The target is class II hydrophobin 1 from the fungus Sodiomyces alkalinus, one of a family of small proteins that assemble where water meets air or a nonpolar surface. The site considered here consists almost entirely of loops, with many nonpolar side chains and a few polar ones.

Target sequence: TYIACPISLYGNAQCCATDILGLANLDCESPTDVPRDAGHFQRTCADVGKRARCCAIPVLGQALLCIQPAGAN

Starting design, a helical minibinder of 92 residues: SLRMMFKRLAKEYKHEPRIFATAVMSRILDDIRNEIGPEDEGVYDELFELHMEIMKIFGKISPEELEDVFDEMMDKVFEILKKYGLDFILLN

Computed backbone of the complex, before any changes:
Amino acid sequence: TYIACPISLYGNAQCCATDILGLANLDCESPTDVPRDAGHFQRTCADVGKRARCCAIPVLGQALLCIQPAGAN
Amino acid sequence: SLRMMFKRLAKEYKHEPRIFATAVMSRILDDIRNEIGPEDEGVYDELFELHMEIMKIFGKISPEELEDVFDEMMDKVFEILKKYGLDFILLN
């Protein structure tokens, strides 16, 4: 079974936009389908113009602290 | 170096310091993800605690203060990374 976000602190699978410099995680939303593997997660997010991320719960402000999902790259 | 790249980008984000700090921290977390074994997962907790402190500080600074406060942030990140043998991330 694929676990997209195995690090519990960053356990929230999200599709996030980025800024023009490619650094921020903005306008994050839950993927429409449960990810089956890294490629599926990435494609699901790409379908809404965003990238697949594993995010922490928000702290102060609009940008989220996120890391790459398992198997990405 | 990655730290030098971040310092140059601070000028582009000086009016959005919290977004900048969060983006920098996320990039550092991305870079260390494949370097960490189970025994080193404490680095995630330490960096998250630092990030909470940074968000409080960066909410109060002016654009003119961003570069100096960012250097202080990076020194603290470096100290945490060094504890886990990950300081090379910032030196490259």

The binder's helix 2 lies along the target's stretch from Ala63 to Gln68 and reaches Arg53 on a strand. Helix 3 covers the target's Ile7, Leu9 and Tyr10, while helix 1 meets its Asp19 and Leu21. Every structure and effect on binding described here is a computed estimate, presumably reasonable but not measured. Each variant is made from the current lead, the best design so far, and compared with it.

## Variant 1: Y13M, R33Q, Y44I

Each of these mutations falls in a different helix. The binder's Tyr13 hydrogen-bonds to the target's Asp19 and rests on Leu21, Arg33 lies against target Gln68, and Tyr44 covers target Ile7 and Tyr10.

The combined change seems to hurt predicted binding, so the starting design stays. The variant cannot be placed reliably on the target. Losing two aromatic contacts may matter, but the three effects cannot be separated.

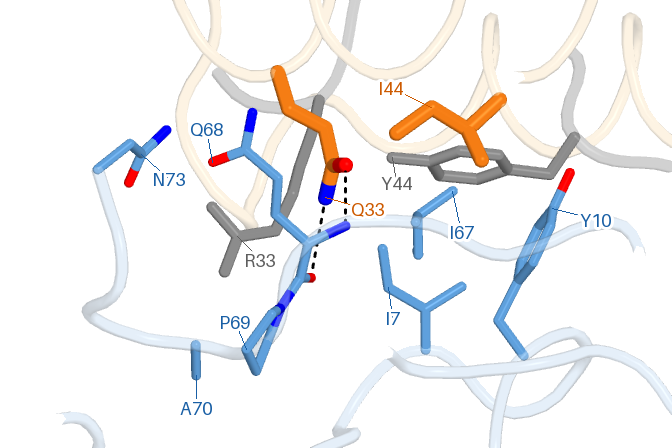
R33Q and Y44I near target Ile7, Tyr10 and Gln68, with old side chains gray, new ones orange and target residues blue. Throughout, dashed lines are the polar contacts of just the one model drawn; the description keeps to bonds found in a majority of the models.

## Variant 2: I19F

Ile19, in helix 2, only grazes the target's Ala24 and Ala63.

Following I19F, predicted affinity decreases relative to the current lead. No dependable bound structure emerges. Perhaps the ring needs more room than this spot offers, since light contact need not mean free space.

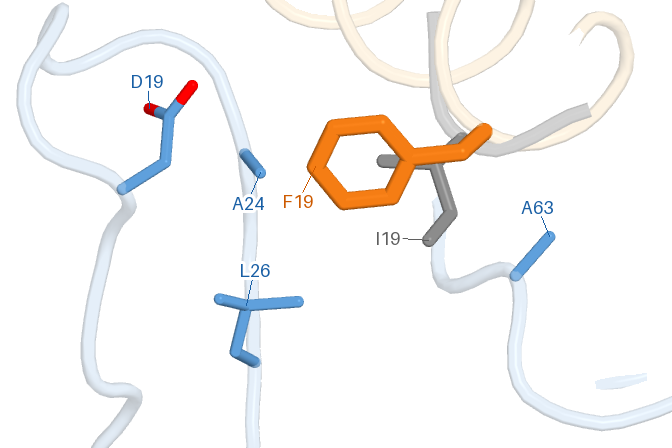
I19F beside target Ala24 and Ala63.

## Variant 3: D30E

Asp30, in helix 2, forms a salt bridge with the target's Arg53 and a hydrogen bond to the backbone of its Gln68.

Built from the current lead, the D30E variant is predicted to be the weaker binder, and its placement is uncertain. Glutamate keeps the charge but adds a methylene group, which suggests that these polar contacts depend on reach as well as charge.

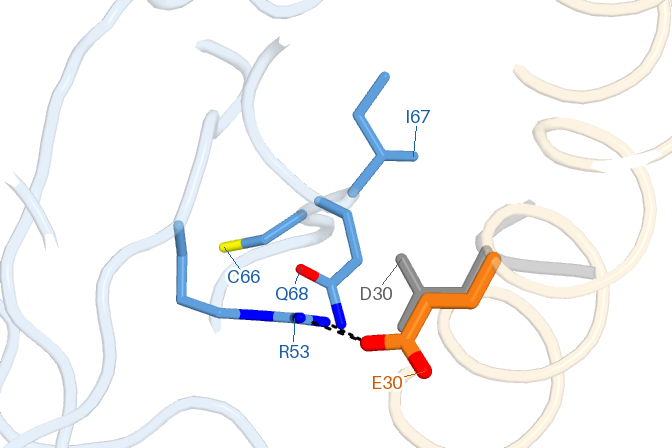
D30E beside target Arg53 and Gln68.

## Variant 4: F48L

Phe48, in helix 3, sits against the target's Leu9 and Ala56.

Under F48L, modelled affinity goes down. The complex is too uncertain to show what leucine touches. It is still hydrophobic, but probably fills this patch less fully than the broad ring does.

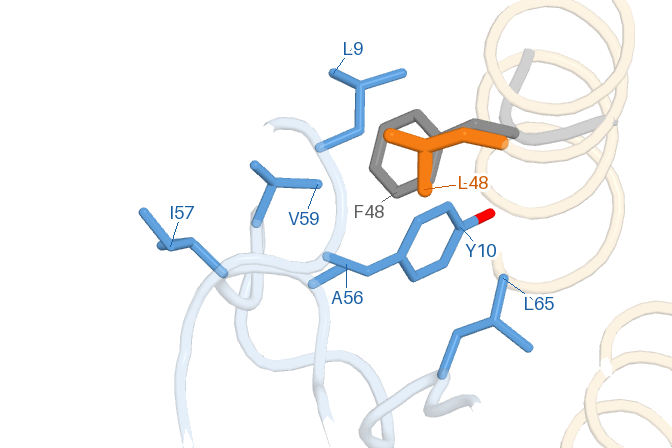
F48L among target Leu9, Tyr10 and Ala56.

## Variant 5: T22V, A23Y, F48V

In helix 2, Thr22 contacts the target's Ala63, Leu64 and Leu65, and Ala23 fits against its Leu23 and Ala24. Binder Phe48, over target Leu9 and Ala56, also changes.

These mutations seem to hurt predicted binding badly, and no credible bound arrangement results. Shrinking residue 48 plausibly costs packing again, and tyrosine may crowd the place of a small alanine, though neither effect is isolated here.

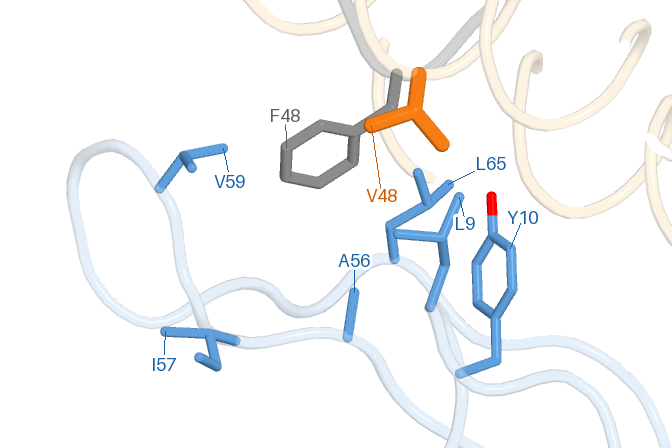
F48V among target Leu9, Tyr10 and Ala56.

## Variant 6: D30Y

Binder Asp30, the partner of target Arg53 and the Gln68 backbone, now becomes aromatic.

With the current lead as reference, computed affinity decreases after D30Y. The new contacts cannot be read with confidence, but a neutral tyrosine cannot make a salt bridge. Taken with D30E, this suggests a preference for a short acidic side chain.

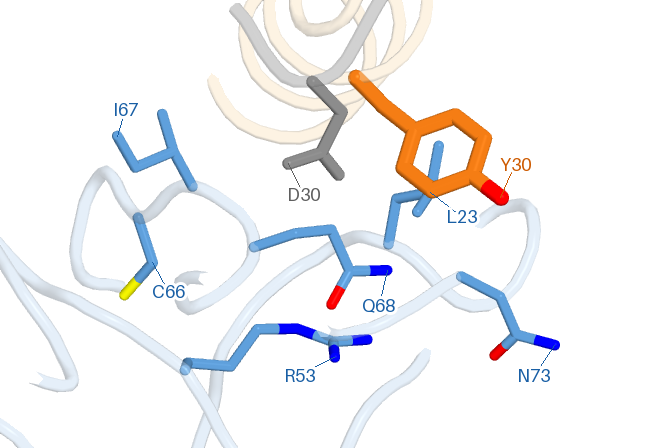
D30Y near target Arg53, Cys66 and Gln68.

## Variant 7: D45I

Asp45, in helix 3, makes only glancing contact with the target's Leu9.

The D45I variant is predicted to be by far the stronger binder and becomes the current lead. Yet Ile45 also just brushes Leu9. The gains appear elsewhere: binder Arg18 meets target Leu60, and Pro38, in a binder loop, settles on target Pro6 and Ile7. The binder may be seated a little differently, but the contacts at position 45 do not explain so large a gain.

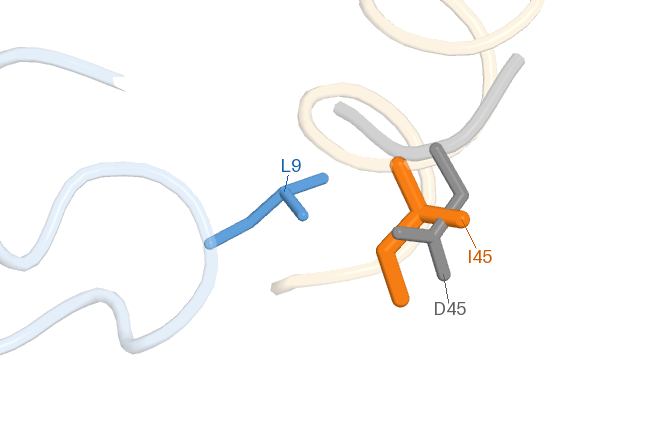
D45I next to target Leu9.

## Variant 8: R33Y, M52E

Arg33, in helix 2, leans on the target's Gln68, and Met52, in helix 3, on its Val59.

Under this pair, predicted affinity goes up, and both mutations join the current lead. Tyr33 keeps the Gln68 contact and adds target Ile7 and Ile67, while Glu52 scarcely reaches Val59. Binder Glu41 also gains target Ile7, although Arg18 loses target Leu60 and Tyr44 loses target Tyr10. A ring spanning two isoleucines is a plausible source of the gain, but R33Y is not tested alone.

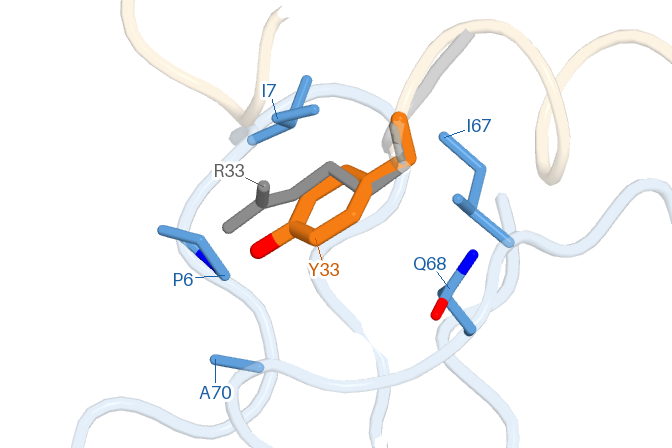
R33Y among target Ile7, Ile67 and Gln68.

## Variant 9: T22V, R27I, P38Y

In helix 2, Thr22 lies on target Ala63, Leu64 and Leu65, and Arg27 skims target Leu23. The loop residue Pro38 covers target Pro6 and Ile7.

The change seems to hurt greatly in the prediction, and it is dropped. Ile27 now rests on Leu23, and Tyr38 adds target Ile67, Ala70 and a hydrogen bond to the Gln68 backbone. However, Val22 retains only Ala63, and binder Ser26 and Asp30 lose their hydrogen bonds to target Cys66 and Gln68, respectively. Extra contact at the edges apparently cannot repay a loosened center.

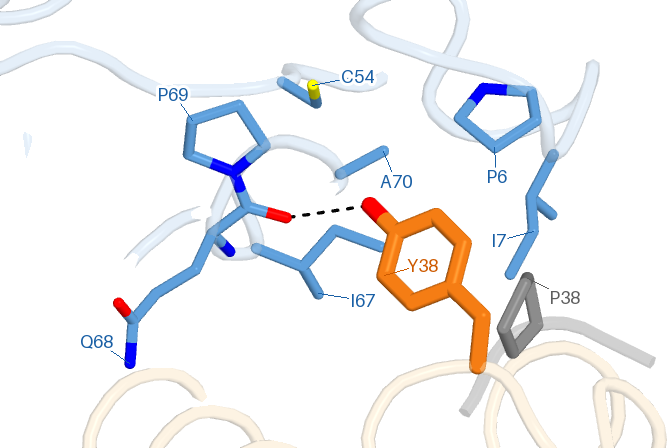
P38Y near target Pro6, Ile7, Ile67, Gln68 and Ala70.

## Variant 10: L9F, L29F, Y33S

The binder's own Leu9, in helix 1, touches target Leu21. In helix 2, Leu29 nestles among target Tyr10, Leu65 and Ile67, and Tyr33 spans target Ile7, Ile67 and Gln68.

Following these mutations, expected affinity decreases sharply against the current lead, with no trustworthy complex to inspect. Phenylalanine may overfill position 29, and serine is probably too small to replace the ring at 33, but the blame cannot be apportioned.

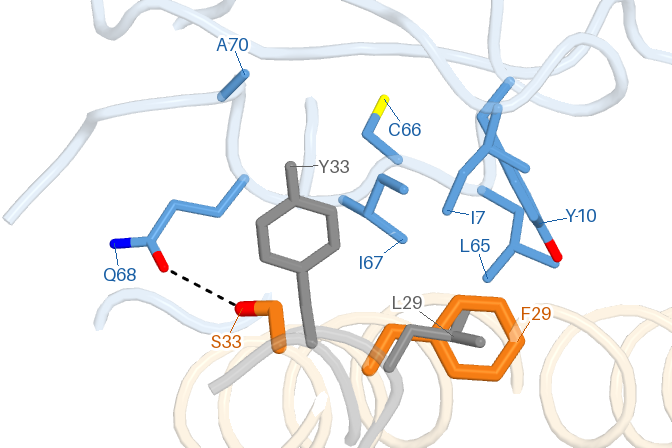
L29F and Y33S near target Ile7, Tyr10, Leu65 and Ile67.

## Variant 11: Y13R, M25V, P38Y

Binder Tyr13 hydrogen-bonds to target Asp19 and contacts Leu21. Met25, in helix 2, touches target Leu65, and Pro38 lies over target Pro6 and Ile7.

This variant is modelled as a weaker binder than the current lead. Arg13 finds no stable partner, despite a charge that could suit Asp19. Val25 keeps Leu65, and Tyr38 again spreads along target Ile67 to Ala70. The binder shifts, with Tyr33 gaining target Pro69 and Ala72 while Thr22 and Ala23 lose part of their packing. Both variants containing P38Y lose contacts along helix 2, so the large ring may displace it, though each has other mutations.

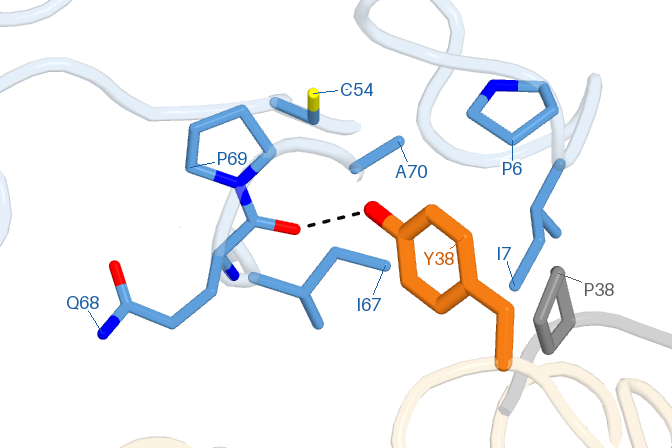
P38Y beside target Pro6, Ile7 and Ile67 through Ala70.

## Variant 12: R18Q, I45D, G59A

Arg18, in helix 2, now only brushes target Ala63. In helix 3, Ile45 has come to rest on target Leu9, and Gly59 has no lasting target contact.

Under these mutations, predicted affinity goes up slightly, making this the current lead. Neither Gln18 nor Ala59 holds a steady target contact, and the restored Asp45 still lies against Leu9. Binder Glu41 gains hydrogen bonds to the side chain and backbone of target Ser8, and Tyr44 regains target Tyr10, which may account for the small improvement. Isoleucine at 45 thus appears dispensable in this setting.

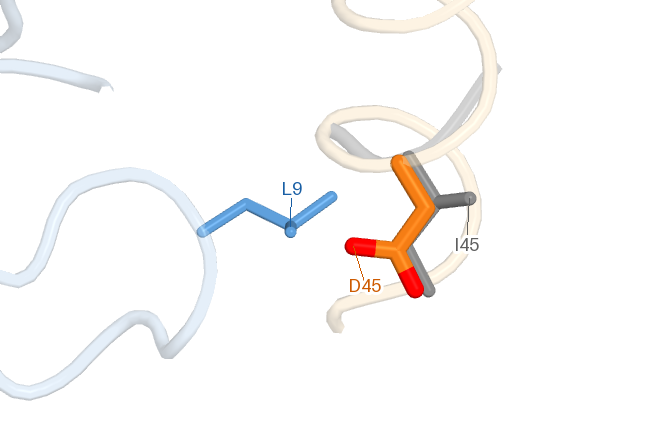
I45D next to target Leu9.

## Variant 13: Y33H, A59G

Binder Tyr33 contacts target Ile7, Ile67 and Gln68, whereas Ala59 has no consistent partner on the target.

The double change seems to hurt predicted binding and is not kept. His33 holds Ile67 and Gln68 but loses Ile7, and the newly gained contacts with target Ser8 and Tyr10 disappear. The smaller ring may fall short, and glycine may make helix 3 less stable. Those Ser8 and Tyr10 contacts arrive and leave with Ala59, which is suggestive, but position 59 never changes alone.

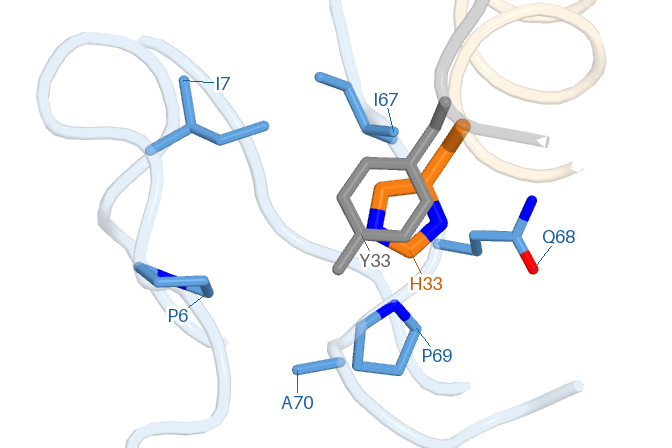
Y33H among target Ile7, Ile67 and Gln68.

## Variant 14: L29G

This mutation removes the side chain of binder Leu29 from between target Tyr10, Leu65 and Ile67.

After L29G, computed affinity decreases relative to the current lead. Gly29 retains only a faint contact with Ile67, and binder Thr22, Met25 and Tyr33 lose target Ala63, Leu65 and Ile67, respectively. Leucine probably both fills a hydrophobic hollow and steadies helix 2 against the target.

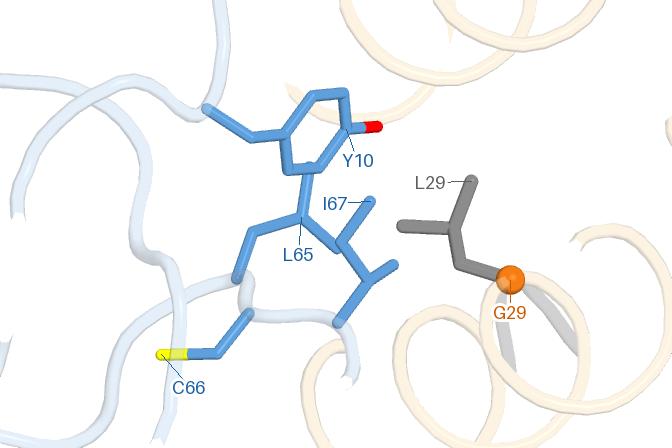
L29G among target Tyr10, Leu65 and Ile67.

## The resulting design and what the target favors

The best design overall is variant 12: SLRMMFKRLAKEYKHEPQIFATAVMSRILDDIYNEIGPEDEGVYDELFELHEEIMKIFAKISPEELEDVFDEMMDKVFEILKKYGLDFILLN

It differs from the start by R18Q, R33Y, M52E and G59A, with position 45 back to aspartate. It is predicted to bind far better than the starting design, through a confidently modelled interface.

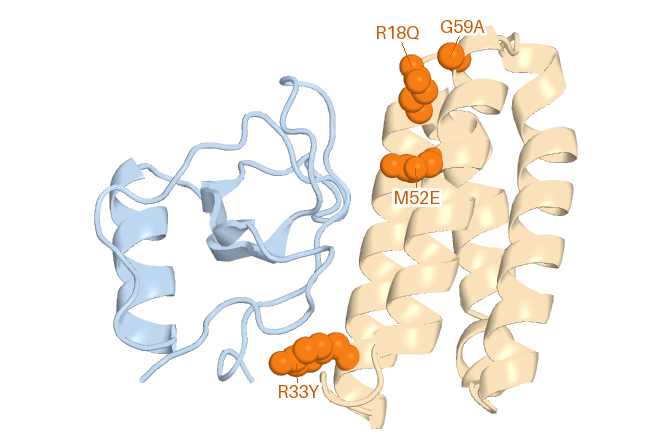
The whole final complex, with the target pale blue, the binder pale orange and the side chains that differ from the start as orange spheres.

The predictions favor a binder whose helix 2 combines close nonpolar packing with well-placed polar groups. Leu29 fits among target Tyr10, Leu65 and Ile67, and Tyr33 bridges target Ile7 and Ile67. The short acid Asp30 pairs with target Arg53 and the Gln68 backbone, while Ser26, never mutated, hydrogen-bonds to target Asn25 and the Cys66 backbone. Compact Thr22 and Ala23 lie close against the target's loops.

On the flanks, the predictions favor aromatic side chains: Phe48 and Tyr44 over the target's Ile7, Leu9 and Tyr10 patch, and Tyr13 at its Asp19 and Leu21. Binder Glu41 adds hydrogen bonds to target Ser8, and position 45 can accommodate either aspartate or isoleucine, depending on the rest of the sequence.

Single mutations argue against phenylalanine at 19, glycine at 29, a longer or aromatic residue at 30, and a smaller one at 48. With less certainty, the combined mutations argue against tyrosine at 23 or 38, valine at 22, and replacing the tyrosines at 13, 33 and 44. Above all, the predictions favor keeping helix 2 seated over adding contacts around the rim.